# Changing a nanobody against an Aliiroseovarius YopX domain protein

The target is a YopX protein domain-containing protein from Aliiroseovarius, possibly just one domain of it. Its binding site consists mostly of strands and loops, with acidic side chains surrounding a few hydrophobic ones.

Target sequence: MQVSLSKIINSSTFECSLGSFSAQLIGAKSYNVGDFFELDTTEVFERDLNLFQSVDEPGIIWDGERNWLTGILENILDRDTAILRIHDSQLLFEYSGSLVGFKDLPVSLMAMRLQLFPIEY

The binder is a nanobody (VHH), which starts as: EVQLVESGGGLVQPGGSLRLSCTTSTSIRYIRLRGWYRQAPGKQRELVASIFAHGREKYADSMKGRFTISRDNARNTVFLEMNNLTTEDTAVYYCNALIRENKRNLGLYWGQGTQVTVSS

The predicted pose of the binder on its target:
């Protein structure tokens, strides 16, 4: 999911138009407010990602421990690959749990780890 | 306009090997996911293998470790190495790519396919 940084809070905490999040910046590059990145999830350990049906407002919230990405589960591409729509943006993610029964429903994806990749132009 | 061009298909004997290639016309930085699918006559199209932008690879369970996906990002190319082929591997092989069209939307694009025929 492509994001533009609207605020840099510290070395691991950022804001974009969808809300605030914590992420690891991948790559040895300088960065500034207004720069574009690819925001991705990662699942290193069991339960690094969890999916719930949700009534929460669409967006991204960093709660101090976990990232909460809330939107509509728009597409299931295969057994464990899906697209989450958050307002006007689409997140491609992998999920080791079950996606069955969540298609087209409002969900929250809890992510322990997010990654930012620079977009090279 | 996004274009995907497959090559490397053809006729091969059982036990043989083939390497398929798929080149995309767009920059690698826009490509989020690339995959190989196949469709045999009378069957549904099925996933063979896929590779994510960050390099993670994924295989359908039924491929029994005979197939390997790889990439050359400098050439915007993804490969499928197929080994120990059997007549059951006869199908049209398609590549696809999930590509960021703008900050908001992903688009799924398919190649026209390349025929793989495994026959004595």
């Amino acid at each position: 999911m492509q994001v533009s940084l609207s605020k840099i809070i510290n070395s691991s905490t950022f804001e974009c138009s969808l809300g605030s999040f914590s992420a690891q910046l991948i790559g040895a590059k300088s960065y500034n407010v207004g720069d574009f990145f690819e925001l991705d999830t990662t699942e290193v350990f069991e339960r690094d990602l969890n999916l719930f049906q949700s009534v929460d407002e669409p967006g991204i919230i960093w709660d101090g421990e976990r990232n909460w990405l809330t939107g509509i589960l728009e597409n299931i591409l295969d057994r464990d690959t899906a697209i989450l729509r958050i307002h006007d943006s689409q997140l491609l993610f992998e999920y080791s749990g079950s996606l069955v029964g969540f298609k087209d429903l409002p969900v929250s994806l809890m992510a322990m780890r997010l990654q930012l990749f620079p977009i090279e132009y | 306009e996004v274009q995907l061009v497959e090559s490397g298909g053809g006729l091969v004997q059982p036990g043989g090997s083939l390497r398929l290639s798929c080149t995309t016309s767009t920059s690698i930085r826009y490509i989020r996911l690339r995959g190989w699918y196949r469709q045999a006559p009378g069957k549904q199209r099925e996933l063979v293998a896929s590779i994510f932008a960050h390099g993670r690879e994924k295989y359908a369970d039924s491929m029994k470790g005979r197939f390997t996906i790889s990439r050359d990002n400098a050439r915007n190319t993804v490969f499928l190495e197929m080994n120990n082929l059997t007549t059951e591997d006869t199908a049209v092989y398609y590549c696809n790519a999930l590509i960021r069209e703008n900050k908001r939307n992903l688009g799924l694009y398919w190649g026209q396919g390349t025929q793989v025929t495994v026959s004595s």

Residues are numbered sequentially along each chain, without an antibody scheme, and CDR1 to CDR3 are the binder's variable loops. Every structure and effect on binding described here is computed, not measured. Each candidate is built from and compared with the best design so far, called the reference.

## H54R

What happens when arginine replaces the binder's His54, which rests against target Phe117 from CDR2? Predicted binding is improved, and this candidate becomes the reference. Arg54 keeps the same contact, so the gain has no obvious source, though positive charge may suit the acidic surroundings.

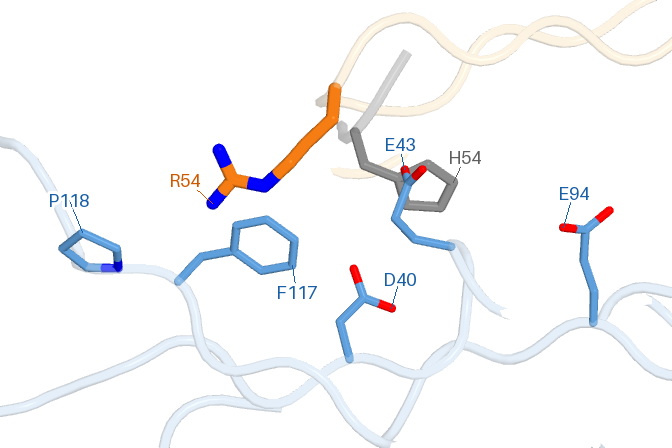
H54R near target Glu43 and Phe117, with the old side chain gray, the new one orange and target residues blue. Only one of the repeated predictions is pictured each time, with dashes for its possible hydrogen bonds; only those that persist from model to model count as bonds in the text.

## R29D

Can aspartate stand in for the binder's Arg29, a CDR1 residue lying against target Tyr121? Predicted binding is essentially unchanged, and the reference stays. Asp29 has no lasting contact, which suggests that touching Tyr121 contributes little.

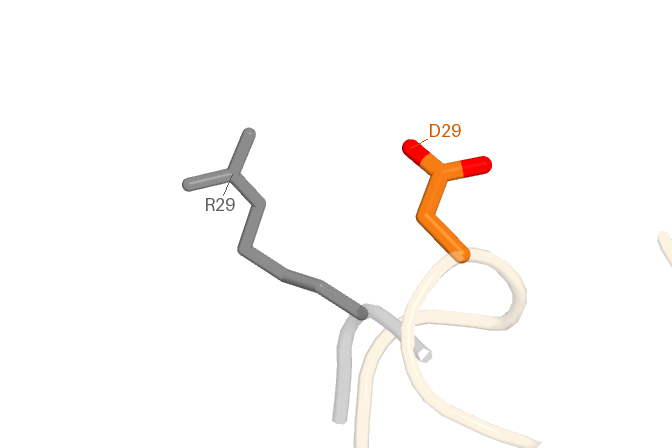
R29D, with the old binder overlaid on the new pose.

## R29M/K103Y/R104N

Binder Arg29 touches target Tyr121. In CDR3, Lys103 meets target Gln2 and Phe36, while Arg104 has a salt bridge to target Asp88 and a backbone hydrogen bond to Gln90. What if all three change? Predicted binding is far weaker, so the changes are dropped. The binder cannot be placed reliably, and no single change can be blamed.

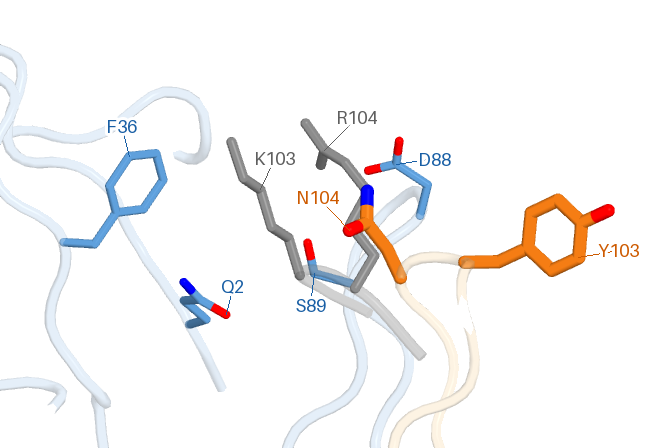
K103Y and R104N overlaid on the earlier pose, near target Gln2, Phe36 and Asp88.

## R104M

What if only the binder's Arg104, the partner of target Asp88, becomes uncharged methionine? Predicted binding is about the same, and the reference stands. Met104 loses the salt bridge but still touches Asp88 and bonds to the Gln90 backbone, while binder Arg100 gains contact with target Gln2. The charge seems dispensable.

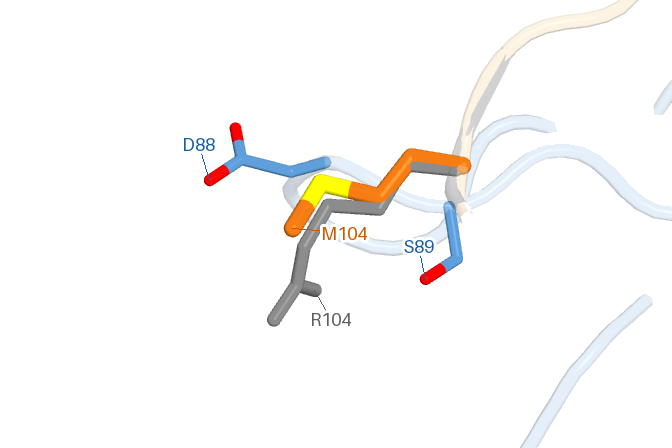
R104M beside target Asp88 and Ser89.

## R104K

How does lysine compare with the binder's Arg104 opposite target Asp88? The two are about level by the score, so arginine stays. Lys104 reproduces both the salt bridge and the backbone bond, which probably explains the tie.

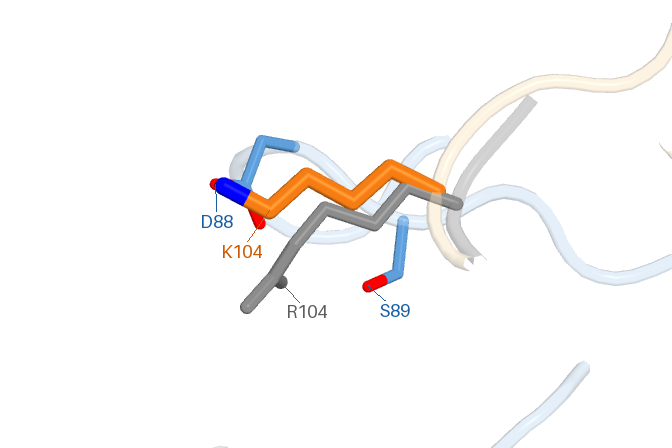
R104K beside target Asp88 and Ser89.

## R100Y

The binder's Arg100, in CDR3, forms a salt bridge with target Glu38. What does tyrosine do there? It is predicted to improve binding and is carried forward.

Tyr100 lies against target Gln2 and Glu38 and hydrogen-bonds to Glu38 and the Met1 backbone. A ring tipped with a hydroxyl may suit this spot by offering both packing and polar bonds. Elsewhere, binder Tyr37 gains a hydrogen bond to target Asp78, and binder Lys58 replaces Phe52 in packing against target Glu94.

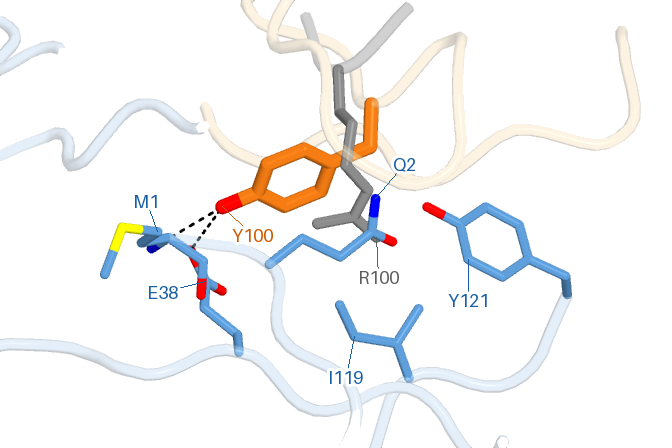
R100Y among target Met1, Gln2 and Glu38.

## N105D

The binder's Asn105, in CDR3, only grazes target Asp88 and Gln90. How does similarly shaped aspartate fare? It is far inferior by the score and is discarded. No dependable complex emerges, though repulsion from Asp88 is a possible cause in this reference.

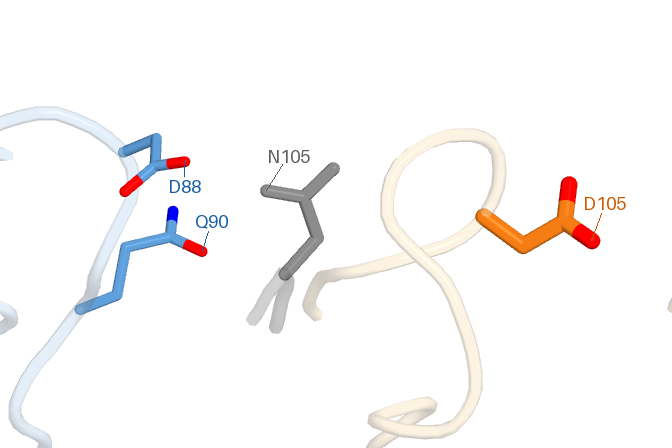
N105D overlaid on the earlier pose, near target Asp88 and Gln90.

## Y30F/R56S/K103S

Binder Tyr30 skims the target, Arg56 touches target Glu43 and pairs with Glu94, and Lys103 has a backbone hydrogen bond to target Gln2 and touches Phe36. What comes of trimming all three? Predicted binding is greatly reduced, and the reference holds. The binder's placement is uncertain. Losing the Glu94 salt bridge could matter, but that change is not tested alone.

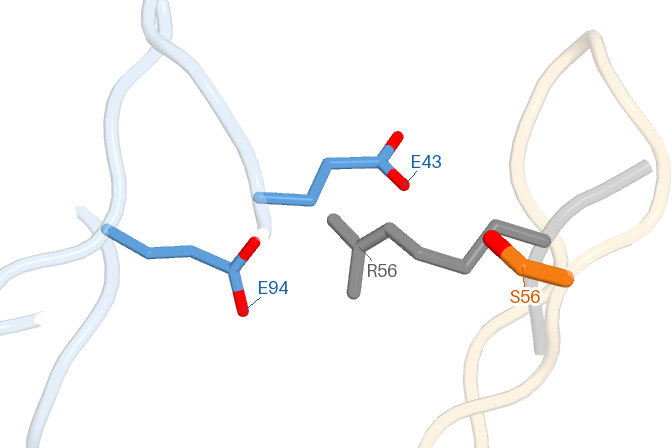
R56S overlaid on the earlier pose, near target Glu43 and Glu94.

## Y100E

Can glutamate take over from the binder's Tyr100 against target Met1, Gln2 and Glu38? The change is predicted to impair binding, so tyrosine stays. Glu100 engages only Gln2, plausibly because Glu38 repels it. The binder also loses Arg32's salt bridge to target Asp40 and Lys58's packing against target Glu94, although Phe52 and Lys103 gain contacts.

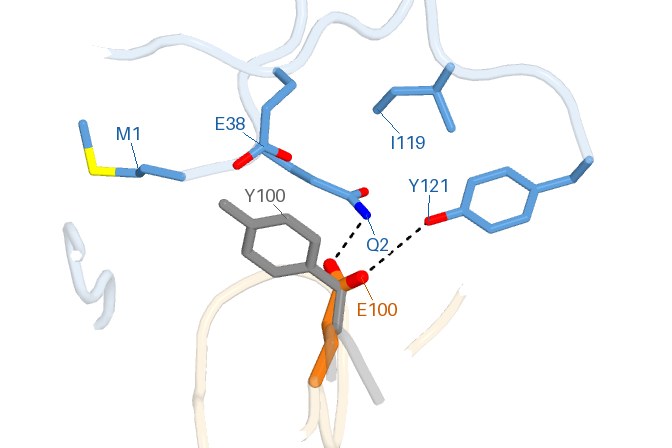
Y100E among target Met1, Gln2 and Glu38.

## K103L

What if leucine replaces the binder's Lys103, which bonds to target Gln2 and leans on Phe36? Predicted binding is weaker, and the change is not kept. Leu103 hardly reaches either residue, and binder Lys58 stops packing against target Glu94. A bulky, branched side chain may fit poorly here.

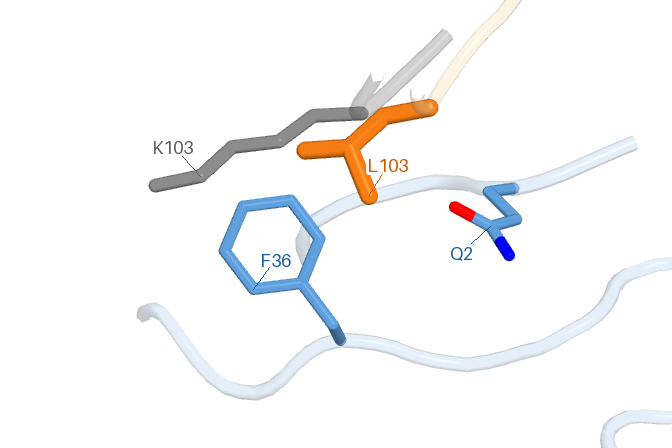
K103L beside target Gln2 and Phe36.

## L33V/R56W/L108G

Binder Leu33 and Leu108 sit against target Leu92 and Leu77 respectively, while Arg56 meets target Glu43 and Glu94. What follows from shrinking the leucines and making the arginine a tryptophan? The candidate is far inferior by the score and is set aside. Its pose is unreliable, so lost hydrophobic packing and lost charge pairing both remain possible causes.

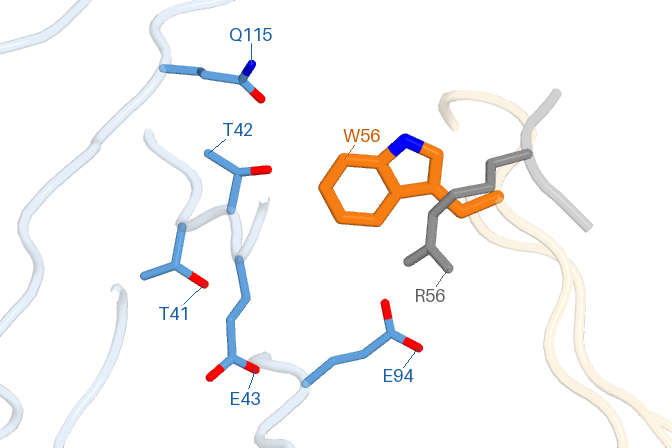
R56W near target Thr42, Glu43 and Glu94.

## Y100V/K103Y/L108M

In the binder's CDR3, Tyr100 meets target Met1, Gln2 and Glu38, Lys103 meets Gln2 and Phe36, and Leu108 meets Leu77. How does the loop respond to changing all three? Predicted binding is much weaker, leaving the reference in place. There is no trustworthy complex to inspect. Valine lacks tyrosine's hydroxyl, but the other changes may matter as much.

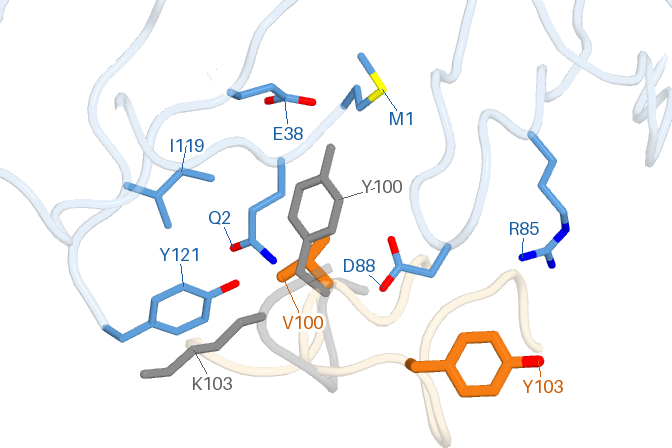
Y100V and K103Y overlaid on the earlier pose, near target Gln2, Glu38 and Asp88.

## Y30H/Y100L/N102L

Binder Tyr30 brushes target Glu38, Ile119 and Tyr121, and binder Asn102 brushes target Gln2. What if they change along with the closely engaged Tyr100? The combination is predicted to impair binding severely and is dropped. Its placement is unresolved, and the loss of Tyr100's side-chain hydrogen bonds is only one possible explanation.

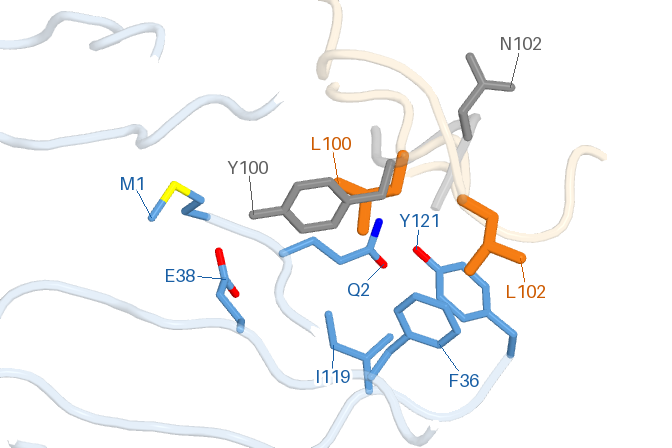
Y100L and N102L overlaid on the earlier pose, near target Met1, Gln2 and Glu38.

## L106W

The binder's Leu106, in CDR3, lies against target Gln90 and makes a backbone hydrogen bond to it. What does tryptophan do in its place? Predicted binding is sharply reduced, so leucine remains. No convincing pose is found, perhaps because the large ring crowds a spot where the backbone must approach closely.

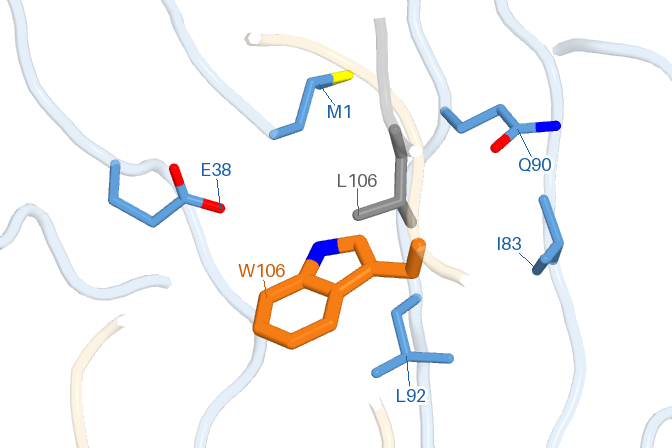
L106W near target Ile83, Gln90 and Leu92.

## I28S/K103A/R104K

Binder Ile28, in CDR1, has no stable target contact, Lys103 engages target Gln2 and Phe36, and Arg104 pairs with target Asp88. What do these three changes do together? Predicted binding is stronger, and all three enter the reference.

Ser28 also lacks a stable contact, and Ala103 only grazes Gln2. Lys104 keeps the salt bridge and restores the backbone bond to target Gln90, which the previous reference lacks. Binder Tyr37 shifts its hydrogen bond from target Asp78 to the Leu77 backbone. Binder Phe52 and Arg54 gain packing against target Glu94 and Glu43 respectively, while Arg32 and Arg54 lose salt bridges to target Asp40. The gain may reflect this broad resettling, and no single change can take the credit.

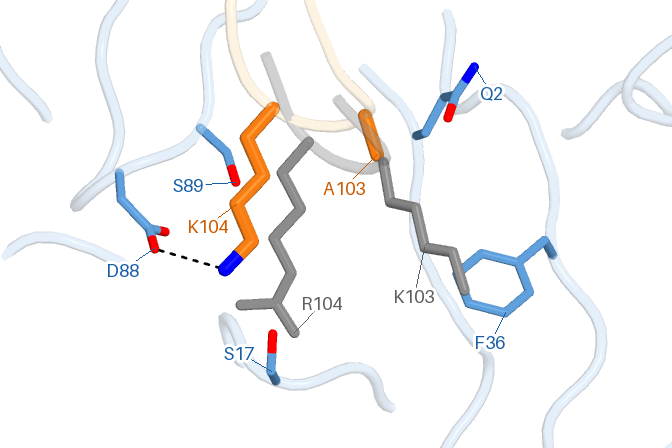
R104K and K103A near target Gln2, Phe36 and Asp88.

## R32Y/F52L/L106R

Binder Arg32 pairs with target Glu38, Phe52 covers target Thr42, Leu92 and Glu94, and Leu106 holds target Gln90. What happens with one change in each CDR? The candidate is far inferior by the score and is not kept. Without a reliable structure, the effects of a lost charge, a lost ring and a newly charged side chain cannot be separated.

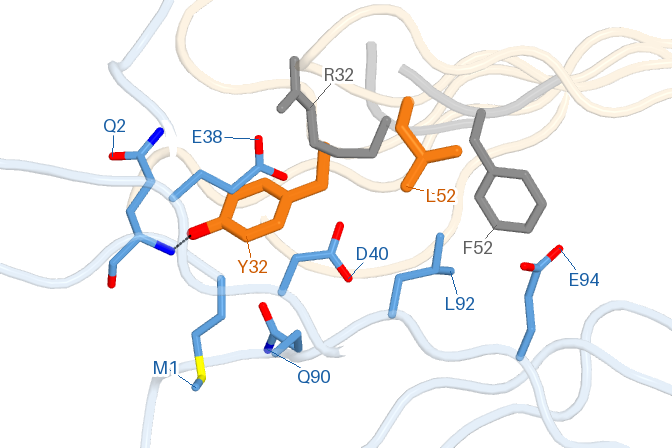
R32Y and F52L near target Glu38, Leu92 and Glu94.

## N105D

The binder's Asn105 now hydrogen-bonds to target Arg85. How does aspartate fare in this setting? Predicted binding is about unchanged, and asparagine stays. Asp105 forms a salt bridge with Arg85, which may offset the cost of adding negative charge near an acidic surface. Given the large predicted loss earlier, the effect seems to depend on the surrounding design.

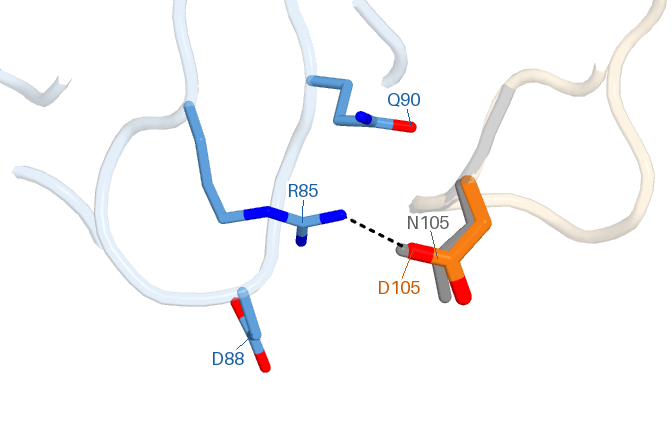
N105D near target Arg85, Asp88 and Gln90.

## I28S/H54R/R100Y/K103A/R104K

The best design overall carries these five changes. Its predicted binding is far stronger than that of the start, and its interface is modelled with confidence.

Final sequence: EVQLVESGGGLVQPGGSLRLSCTTSTSSRYIRLRGWYRQAPGKQRELVASIFARGREKYADSMKGRFTISRDNARNTVFLEMNNLTTEDTAVYYCNALIYENAKNLGLYWGQGTQVTVSS

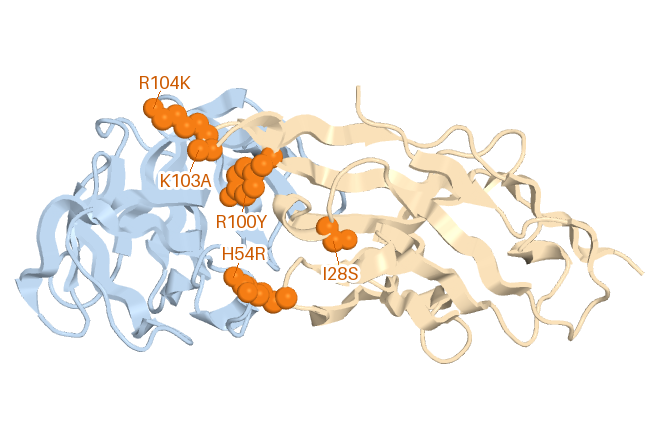
The final complex, with the target pale blue, the binder pale orange and changed side chains as orange spheres.

## What this target wants from a binder

The predictions favor positive side chains facing the target's acids. Binder Arg32 pairs with target Glu38, Arg54 with Glu120, Arg56 with Glu94, and Lys58 with Asp78, Asp80 and Glu94. Alongside them, hydrophobic binder residues Leu33, Phe52 and Leu98 cover target Leu92, and binder Leu108 covers target Leu77. Of these binder positions, only 54 is tested alone.

In CDR3, the predictions favor tyrosine at 100 to engage target Met1, Gln2 and Glu38, and leucine at 106 against target Gln90. Binder position 104 accepts arginine, lysine or methionine, each able to touch target Asp88 and bond to the Gln90 backbone. Alanine at 103 is favored only as part of a combination.

The changes to avoid, by these predictions, are glutamate at 100, leucine at 103 and tryptophan at 106, along with altering the chemistry of several well-engaged residues at once. Aspartate at 105 is tolerated only in the design where it reaches target Arg85.